The target is a transcriptional regulator protein from Methanohalophilus, and the sequence used here may be just one domain of it.

Target sequence: MRRGKLEIMIDILKVVQRTEATKTSIVYKANLNFNRADNYLEALIDQGLIAKASNRYIITNLGAGYLQKMSDVREVLEAPTC

The binder is a helical minibinder of 81 residues.

Starting design: SKKERIKKFKKLKKKLEKFVKEYATPKINKKYDKVIKKLEKHPDSERYIRLLKYLVSVLEKEPSVQNLNQAIFTLKVVLDQ

Co-folded model of the target and the binder:
Amino acid sequence: MRRGKLEIMIDILKVVQRTEATKTSIVYKANLNFNRADNYLEALIDQGLIAKASNRYIITNLGAGYLQKMSDVREVLEAPTC
Amino acid sequence: SKKERIKKFKKLKKKLEKFVKEYATPKINKKYDKVIKKLEKHPDSERYIRLLKYLVSVLEKEPSVQNLNQAIFTLKVVLDQ
């Protein structure tokens, strides 16, 4: 696997930001399996970044803001060593 | 140098600790204690120092329980990779 956990969470947030999404849609679009998806979704819900309504997930205002910050985090982590 | 990076890490950690003391709930403190122990194993990591600097800057601009919680969560996610 070449993606880290941060990249996976970014991918999940992007999927849920575009539309309400079922777990199955998130697994497919974020290239996960069902076992891994539960852990990520639970962590994102615990942080208030997404919410579950019935069998669908939606992004919260906090989640949209966090996704913006994650672009900065990714750039910071990928910056060349001085 | 390695010594300069460690100095910078310690300064940034001290700044983050001030935010933890002021804003952390008991749950956030528990998460912080676990995360900081992992981060301290790499006090000369330029990647982690850059990340810590960014997260401290976010907290300096807008200190809050929510932003502290998000900073600690981000550290945990990055360190768990």

The site is largely helical. It combines nonpolar target residues, including Leu6, Met9, Met70, Val73, Val76 and Leu77, with the aromatic Tyr66 and polar ones such as Lys5, Asp46, Gln47, Lys69 and Asp72. The binder meets it mainly with its third and fourth helices.

All structures and changes in binding described here are computed, and none has been measured. Each step makes one or two substitutions in the reference, the best design so far.

## Step 1: Arg50 and Gln81

What do R50F and Q81L do together? The binder's Arg50, in helix 3, hydrogen bonds to the backbone of target Val76, Leu77 and Ala79. Its terminal Gln81 bonds to the backbone of target Lys5 and Leu6.

Result: The pair scores level with the reference and is not kept. Phe50 rests against target Val73, Val76 and Leu77, while Leu81 finds no lasting contact. New nonpolar packing may offset the lost hydrogen bonds.

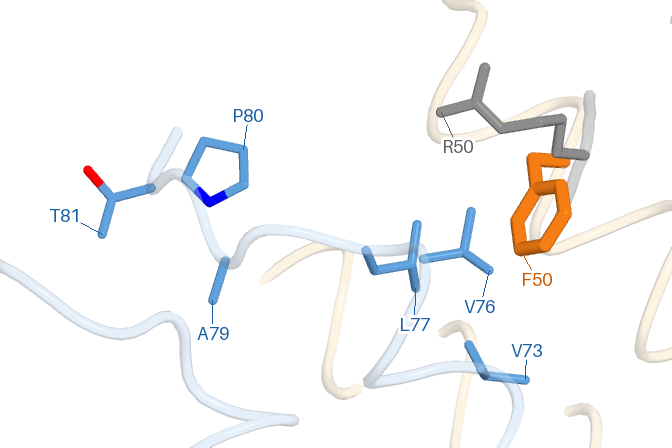
R50F near target Val73, Val76 and Leu77, with the old side chain in gray, the new one in orange and target residues in blue. The close-ups each come from a single predicted structure, whose polar contacts are dashed; some don't hold up in repeat predictions, and the text doesn't count them.

## Step 2: Gln70

How does Q70F fare? The binder's Gln70, in helix 4, lies against target Tyr66 and hydrogen bonds to Lys69.

Result: The substitution is predicted to stabilize the complex, and this design becomes the reference. Phe70 contacts target Tyr66, Lys69, Met70 and Val73, and its backbone bonds to Tyr66. The ring probably helps by covering nonpolar surface that glutamine leaves unused.

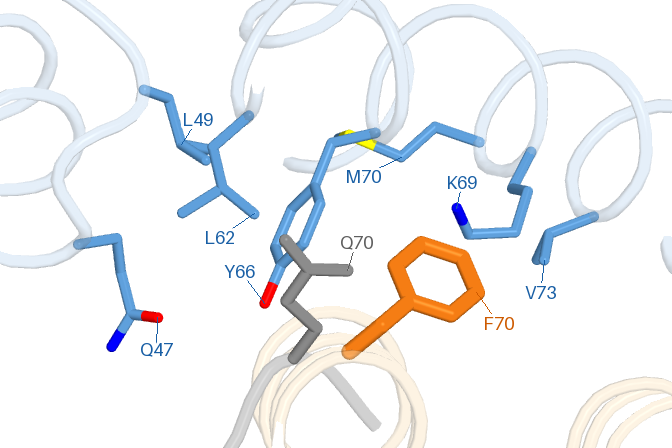
Q70F among target Tyr66, Lys69, Met70 and Val73.

## Step 3: Val77

What follows from V77Y? The binder's Val77, late in helix 4, sits against target Lys5, Leu6 and Met9.

Result: The variant is a poorer predicted binder, so valine stays. Tyr77 still reaches target Lys5 and Met9 but misses Leu6, and binder Gln81 loses its bonds to the target backbone. The long, rigid ring seems to fit this spot badly.

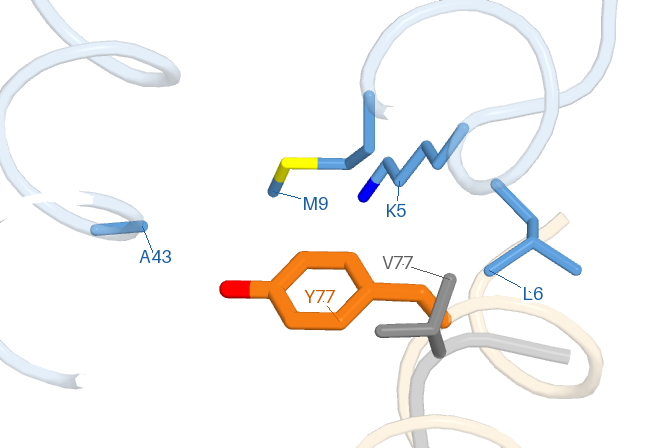
V77Y beside target Lys5, Leu6 and Met9.

## Step 4: Gln81

What is the effect of Q81W? The binder's Gln81 touches target Gly4 and Lys5 and hydrogen bonds to the backbone of Lys5 and Leu6.

Result: The design scores below the reference and is dropped. Trp81 leans on target Lys5 and Met9 without those bonds. Their loss may contribute, but leucine also gives them up in the neutral pair of step 1, so tryptophan's bulk could matter too.

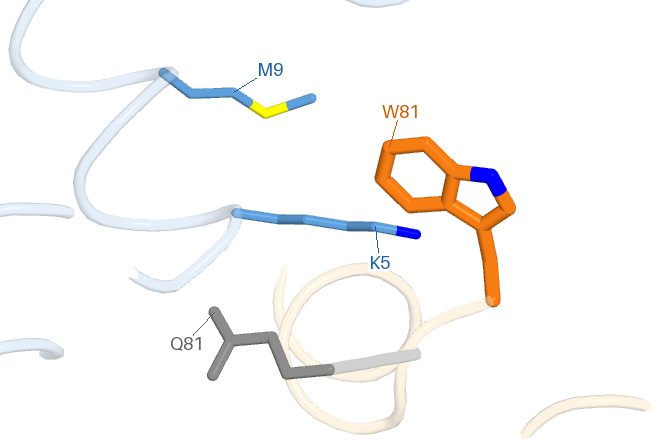
Q81W near target Lys5 and Met9, with the old binder laid onto the new pose.

## Step 5: Tyr54 and Val77

How do Y54H and V77L act together? In binder helix 3, Tyr54 hydrogen bonds to target Asp72 and lies over Val73 and Val76. Binder Val77 meets target Lys5, Leu6 and Met9.

Result: This is a better predicted binder, and both substitutions are carried forward. His54 stays on target Val73 and Val76 but gives up Asp72. The binder's new Leu77 keeps valine's partners, and its neighbor Val78 now reaches target Leu6. Leucine may fill the space more snugly, though neither substitution can be credited alone.

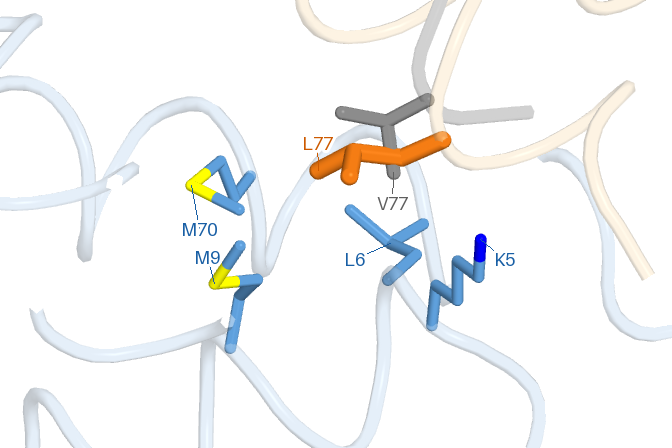
V77L against target Lys5, Leu6 and Met9.

## Step 6: Phe73

What does adding a hydroxyl through F73Y do? The binder's Phe73, in helix 4, rests on target Gln47 and Tyr66.

Result: The change is predicted to destabilize the complex and is set aside. Tyr73 keeps both contacts and adds target Met70, while target Gln47 trades a hydrogen bond with binder Asn69 for one with binder Lys31. The hydroxyl finds no bonding partner on the target, so it may be costly to bury.

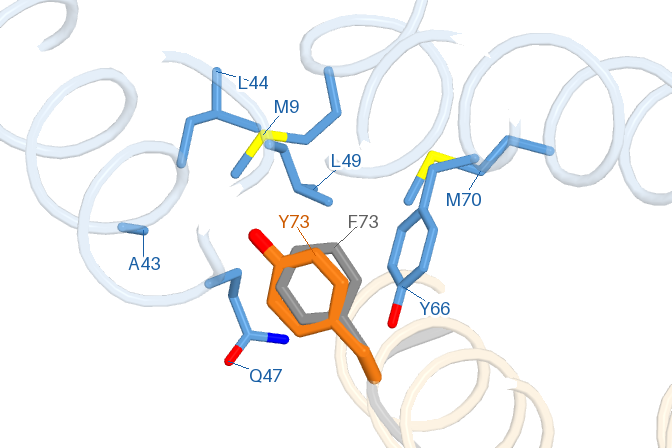
F73Y near target Gln47, Tyr66 and Met70.

## Step 7: Leu55 and Asp80

What happens with L55R and D80Q? The binder's Leu55, in helix 3, only grazes target Val73. Asp80, in the binder's tail, forms a salt bridge with target Lys5.

Result: The pair scores far below the reference and is discarded. Gln80 still touches target Lys5 but cannot form the salt bridge, and Arg55 remains marginal to the interface. Binder Phe70 also loses its backbone bond to target Tyr66. The missing charge pair could be responsible, as could arginine disturbing the binder's own packing.

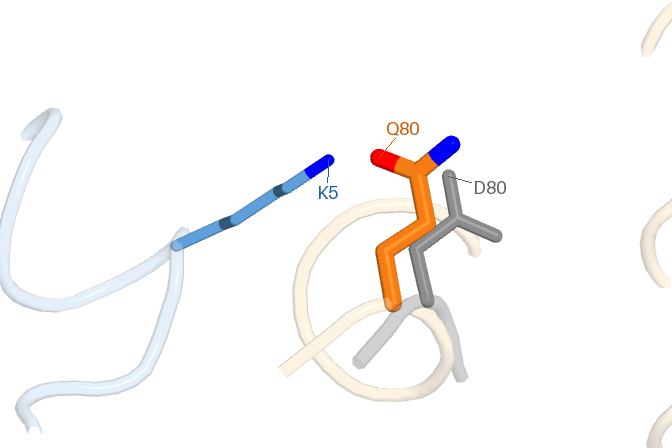
D80Q next to target Lys5.

## Step 8: Val78

How does a charge introduced by V78E play out? The binder's Val78, in helix 4, contacts target Leu6 and Leu77.

Result: Predicted binding is essentially unchanged, and the reference stands. Glu78 touches both leucines, although binder Arg50 loses its bond to the backbone of target Val76. Glutamate's carbon stem may supply the packing while its charge points toward water.

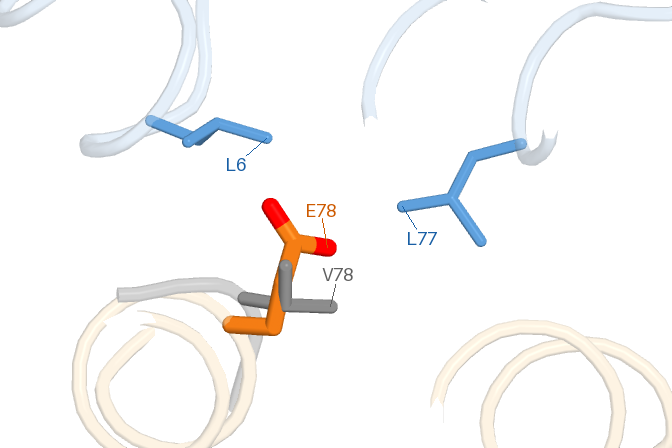
V78E beside target Leu6 and Leu77.

## Step 9: Lys27 and Arg50

What comes of K27R with R50M? Lys27, in binder helix 2, forms a salt bridge with target Asp46. Binder Arg50 bonds to the backbone of target Val76.

Result: The design scores about the same as the reference and is not adopted. Arg27 preserves the salt bridge, and Met50 packs against target Val76. As in step 1, nonpolar contact at position 50 may stand in for hydrogen bonding.

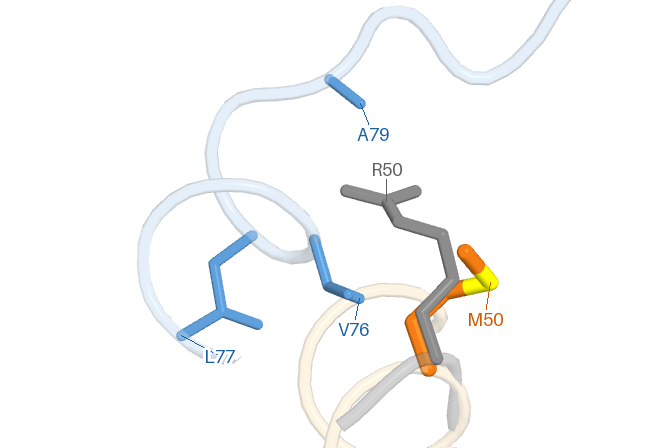
R50M near target Val76, Leu77 and Ala79.

## Step 10: Phe73 and Val78

What do the larger rings of F73W and V78Y bring? Binder Phe73 contacts target Gln47 and Tyr66, and binder Val78 contacts target Leu6 and Leu77.

Result: The complex is predicted to be about as stable as before, so neither is kept. Trp73 adds target Met9, Leu44, Leu49 and Met70 to its partners, while Tyr78 holds only target Leu77. A gain at one position might cancel a loss at the other, or both may be neutral.

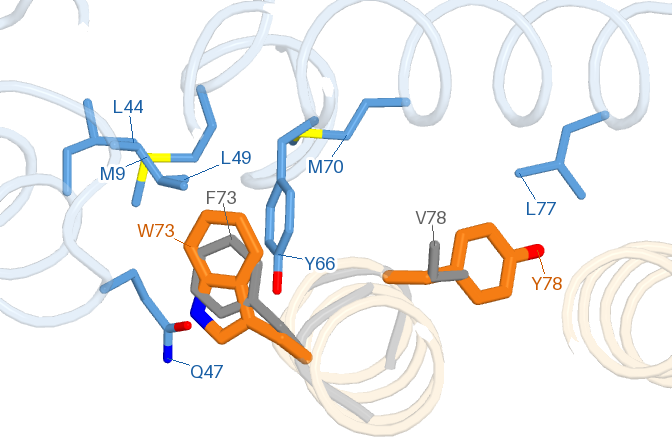
F73W and V78Y with target Met9, Leu44, Gln47, Leu49, Tyr66, Met70 and Leu77.

## Step 11: Arg47 and Gln66

How does the design respond to R47K and Q66E? The binder's Arg47, in helix 3, lies against target Leu77. Its Gln66, early in helix 4, touches target Leu62.

Result: The variant is neither a better nor a poorer predicted binder, and the reference remains. Lys47 hardly reaches target Leu77, whereas Glu66 keeps Leu62 and gains packing and a hydrogen bond with target Tyr66. These modest changes may balance out.

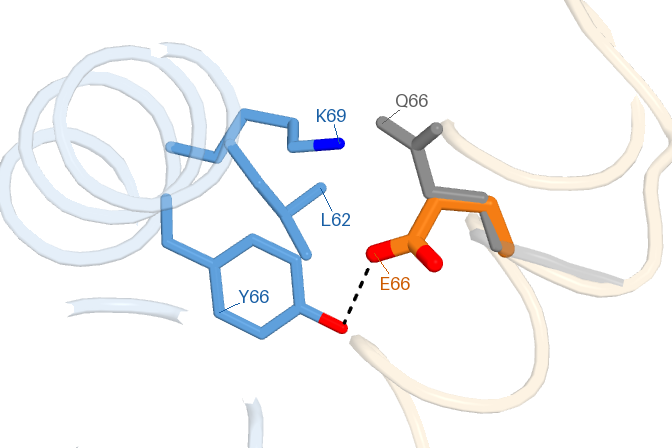
Q66E near target Leu62, Tyr66 and Lys69.

## Step 12: Leu77

What does L77Y do in the current reference? The binder's Leu77 fits against target Lys5, Leu6 and Met9.

Result: It scores below the reference, and leucine is retained. Tyr77 again contacts target Lys5 and Met9 but not Leu6, and binder Phe73's new contacts with target Met9 and Met70 do not make up the difference. Together with step 3, this suggests that a branched aliphatic side chain suits the spot better than tyrosine.

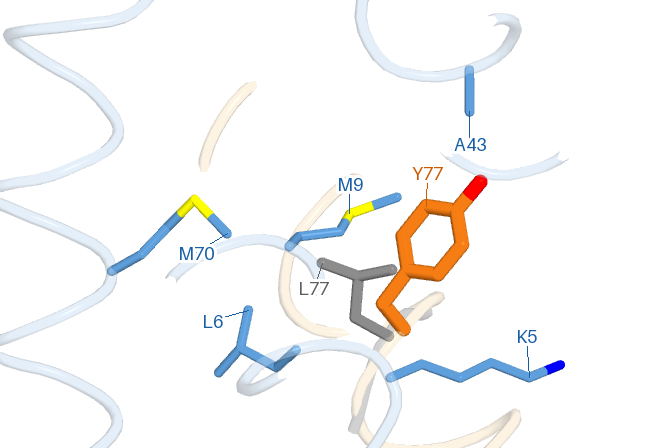
L77Y beside target Lys5, Leu6 and Met9.

## Step 13: His54 and Val65

What is the outcome of H54Y with V65P? Binder His54 covers target Val73 and Val76. Val65, in binder helix 4, has no consistent target contact.

Result: Together they are predicted to destabilize the complex, and both are dropped. Tyr54 regains the hydrogen bond to target Asp72, and Pro65 stays off the target. Binder Lys27 loses its salt bridge, and binder Phe70 and Val78 lose some packing. Proline may shift the helix, so this pair does not prove histidine superior to tyrosine.

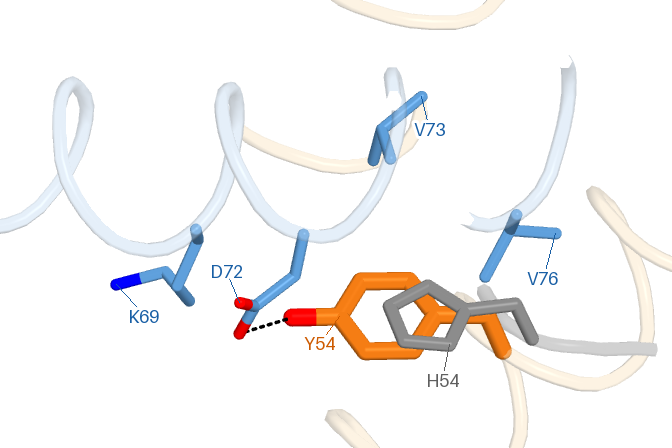
H54Y near target Asp72, Val73 and Val76.

## Step 14: Ile36 and Thr74

What changes with I36V and T74V? Ile36, in binder helix 2, makes no regular contact with the target. Thr74, in binder helix 4, touches target Val73.

Result: The design scores on a par with the reference and is not carried forward. Val36 stays away from the interface, and Val74 keeps threonine's contact, probably because the two have similar shapes. Binder Asn69 loses its bonds to target Gln47 and Tyr66 with no evident net cost.

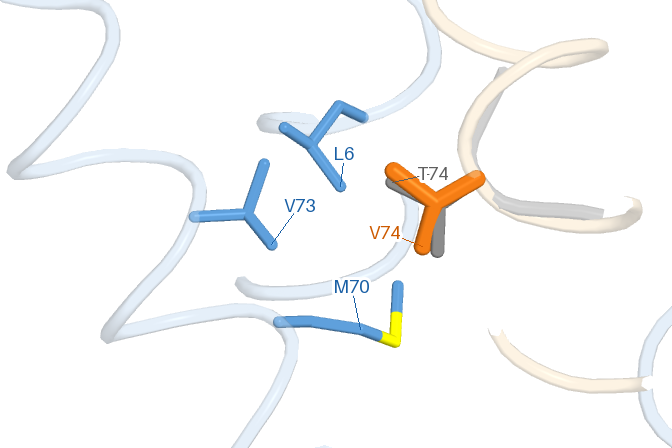
T74V near target Leu6, Met70 and Val73.

## Step 15: Leu51

How does L51D affect the complex? The binder's Leu51, in helix 3, packs against target Leu77.

Result: The variant is a much poorer predicted binder and is rejected. The binder is modelled in a different pose, with Asp51 against target Leu6. A short, charged side chain is probably hard to accommodate on this nonpolar patch.

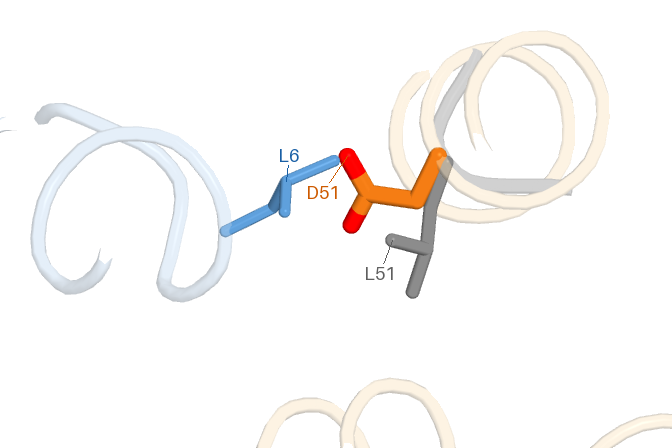
L51D near target Leu6, with the old binder laid onto the new pose.

## Step 16: Phe73 and Leu77

What do F73L and L77Q do in combination? Binder Phe73 rests on target Gln47 and Tyr66, and binder Leu77 on target Lys5, Leu6 and Met9.

Result: A large destabilization is predicted, and the reference is unchanged. Leu73 reaches only target Tyr66, Gln77 loses target Lys5, and binder Val78 slips off target Leu6. A smaller side chain at one position and a polar one at the next turn probably erode the nonpolar packing, though their shares cannot be separated.

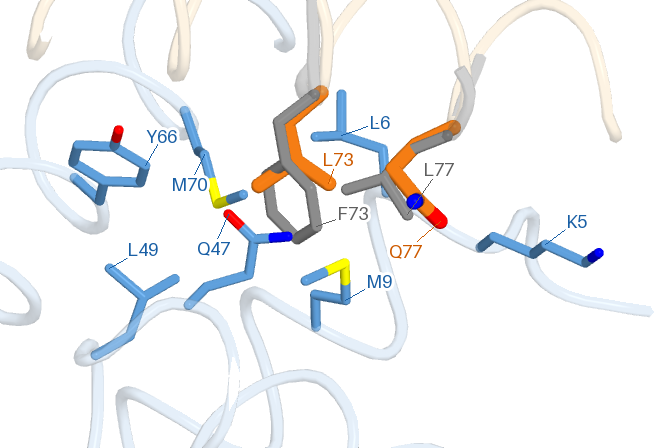
F73L and L77Q among target Lys5, Leu6, Met9, Gln47 and Tyr66.

## Step 17: Phe70

What does the extra hydroxyl of F70Y do? Binder Phe70 contacts target Tyr66, Lys69, Met70 and Val73, with a backbone bond to Tyr66.

Result: The design scores far below the reference, so phenylalanine stays. Tyr70 keeps target Tyr66 and Lys69 and gains a bond to the Lys69 backbone, but leaves Met70 and Val73. The hydroxyl may pull the ring out of its seat, although the contacts do not fully explain so large a drop.

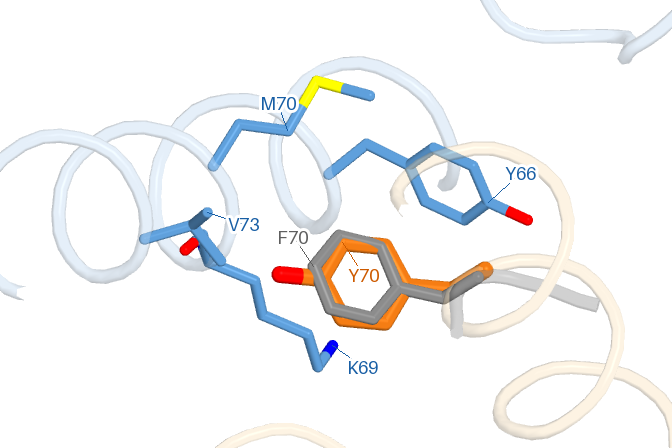
F70Y among target Tyr66, Lys69, Met70 and Val73.

## Step 18: Phe70

How does F70E compare? It replaces the binder ring that spans target Tyr66, Lys69, Met70 and Val73 with an acidic side chain.

Result: The variant scores roughly level with the reference and is not adopted. Glu70 packs only against target Tyr66 but forms a salt bridge with Lys69, and binder Lys31 gains one with target Asp46. Charge pairing, which neither glutamine nor tyrosine offers here, may compensate for the lost packing.

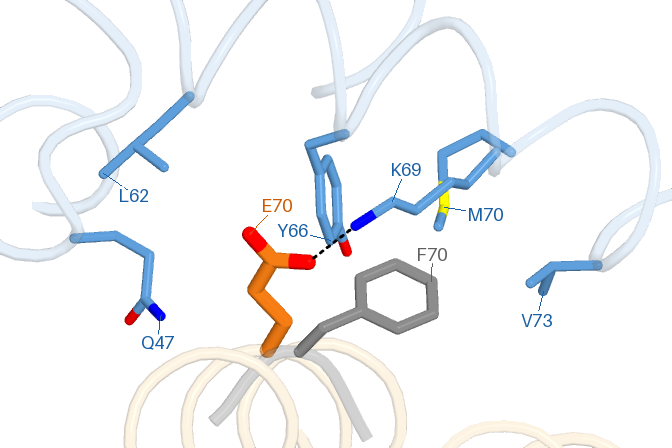
F70E near target Tyr66, Lys69, Met70 and Val73.

## The final design

The best design is the reference from step 5, carrying Y54H, Q70F and V77L. It scores far above the starting design, and its interface is predicted with confidence.

Final sequence: SKKERIKKFKKLKKKLEKFVKEYATPKINKKYDKVIKKLEKHPDSERYIRLLKHLVSVLEKEPSVQNLNFAIFTLKLVLDQ

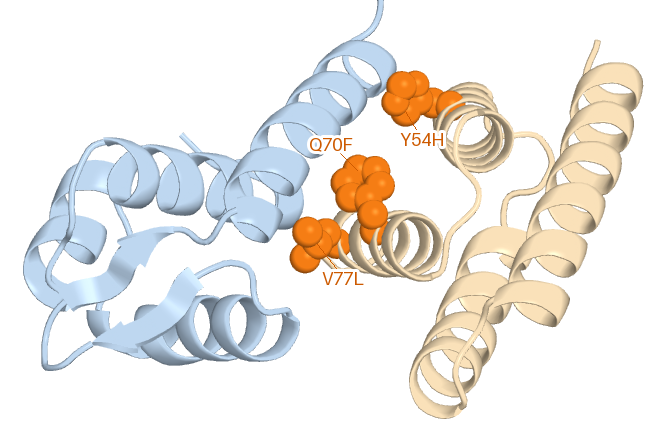
The whole final complex, with the target in pale blue, the binder in pale orange and the side chains that differ from the start as orange spheres.

## What this target wants

The predictions favor nonpolar packing from binder helix 4. At position 70, phenylalanine covers target Tyr66, Lys69, Met70 and Val73, and glutamate paired with Lys69 does about as well. Position 73 suits phenylalanine against target Gln47 and Tyr66, with tryptophan a possible alternative. Position 77 favors an aliphatic side chain on target Lys5, Leu6 and Met9, leucine in the best design.

In helix 3, the predictions support Leu51 against target Leu77, with His54 over target Val73 and Val76. It seems prudent to preserve the salt bridges from binder positions 27 and 80 to target Asp46 and Lys5, though neither is tested alone. Binder positions 47, 50, 66, 74 and 78 appear more permissive, mostly on the evidence of paired substitutions.

The predictions disfavor tyrosine at binder positions 70, 73 and 77, aspartate at 51 and tryptophan at 81, along with the pairs L55R with D80Q, F73L with L77Q, and H54Y with V65P. An added contact or hydrogen bond does not by itself improve predicted binding, especially when existing nonpolar packing is lost in exchange.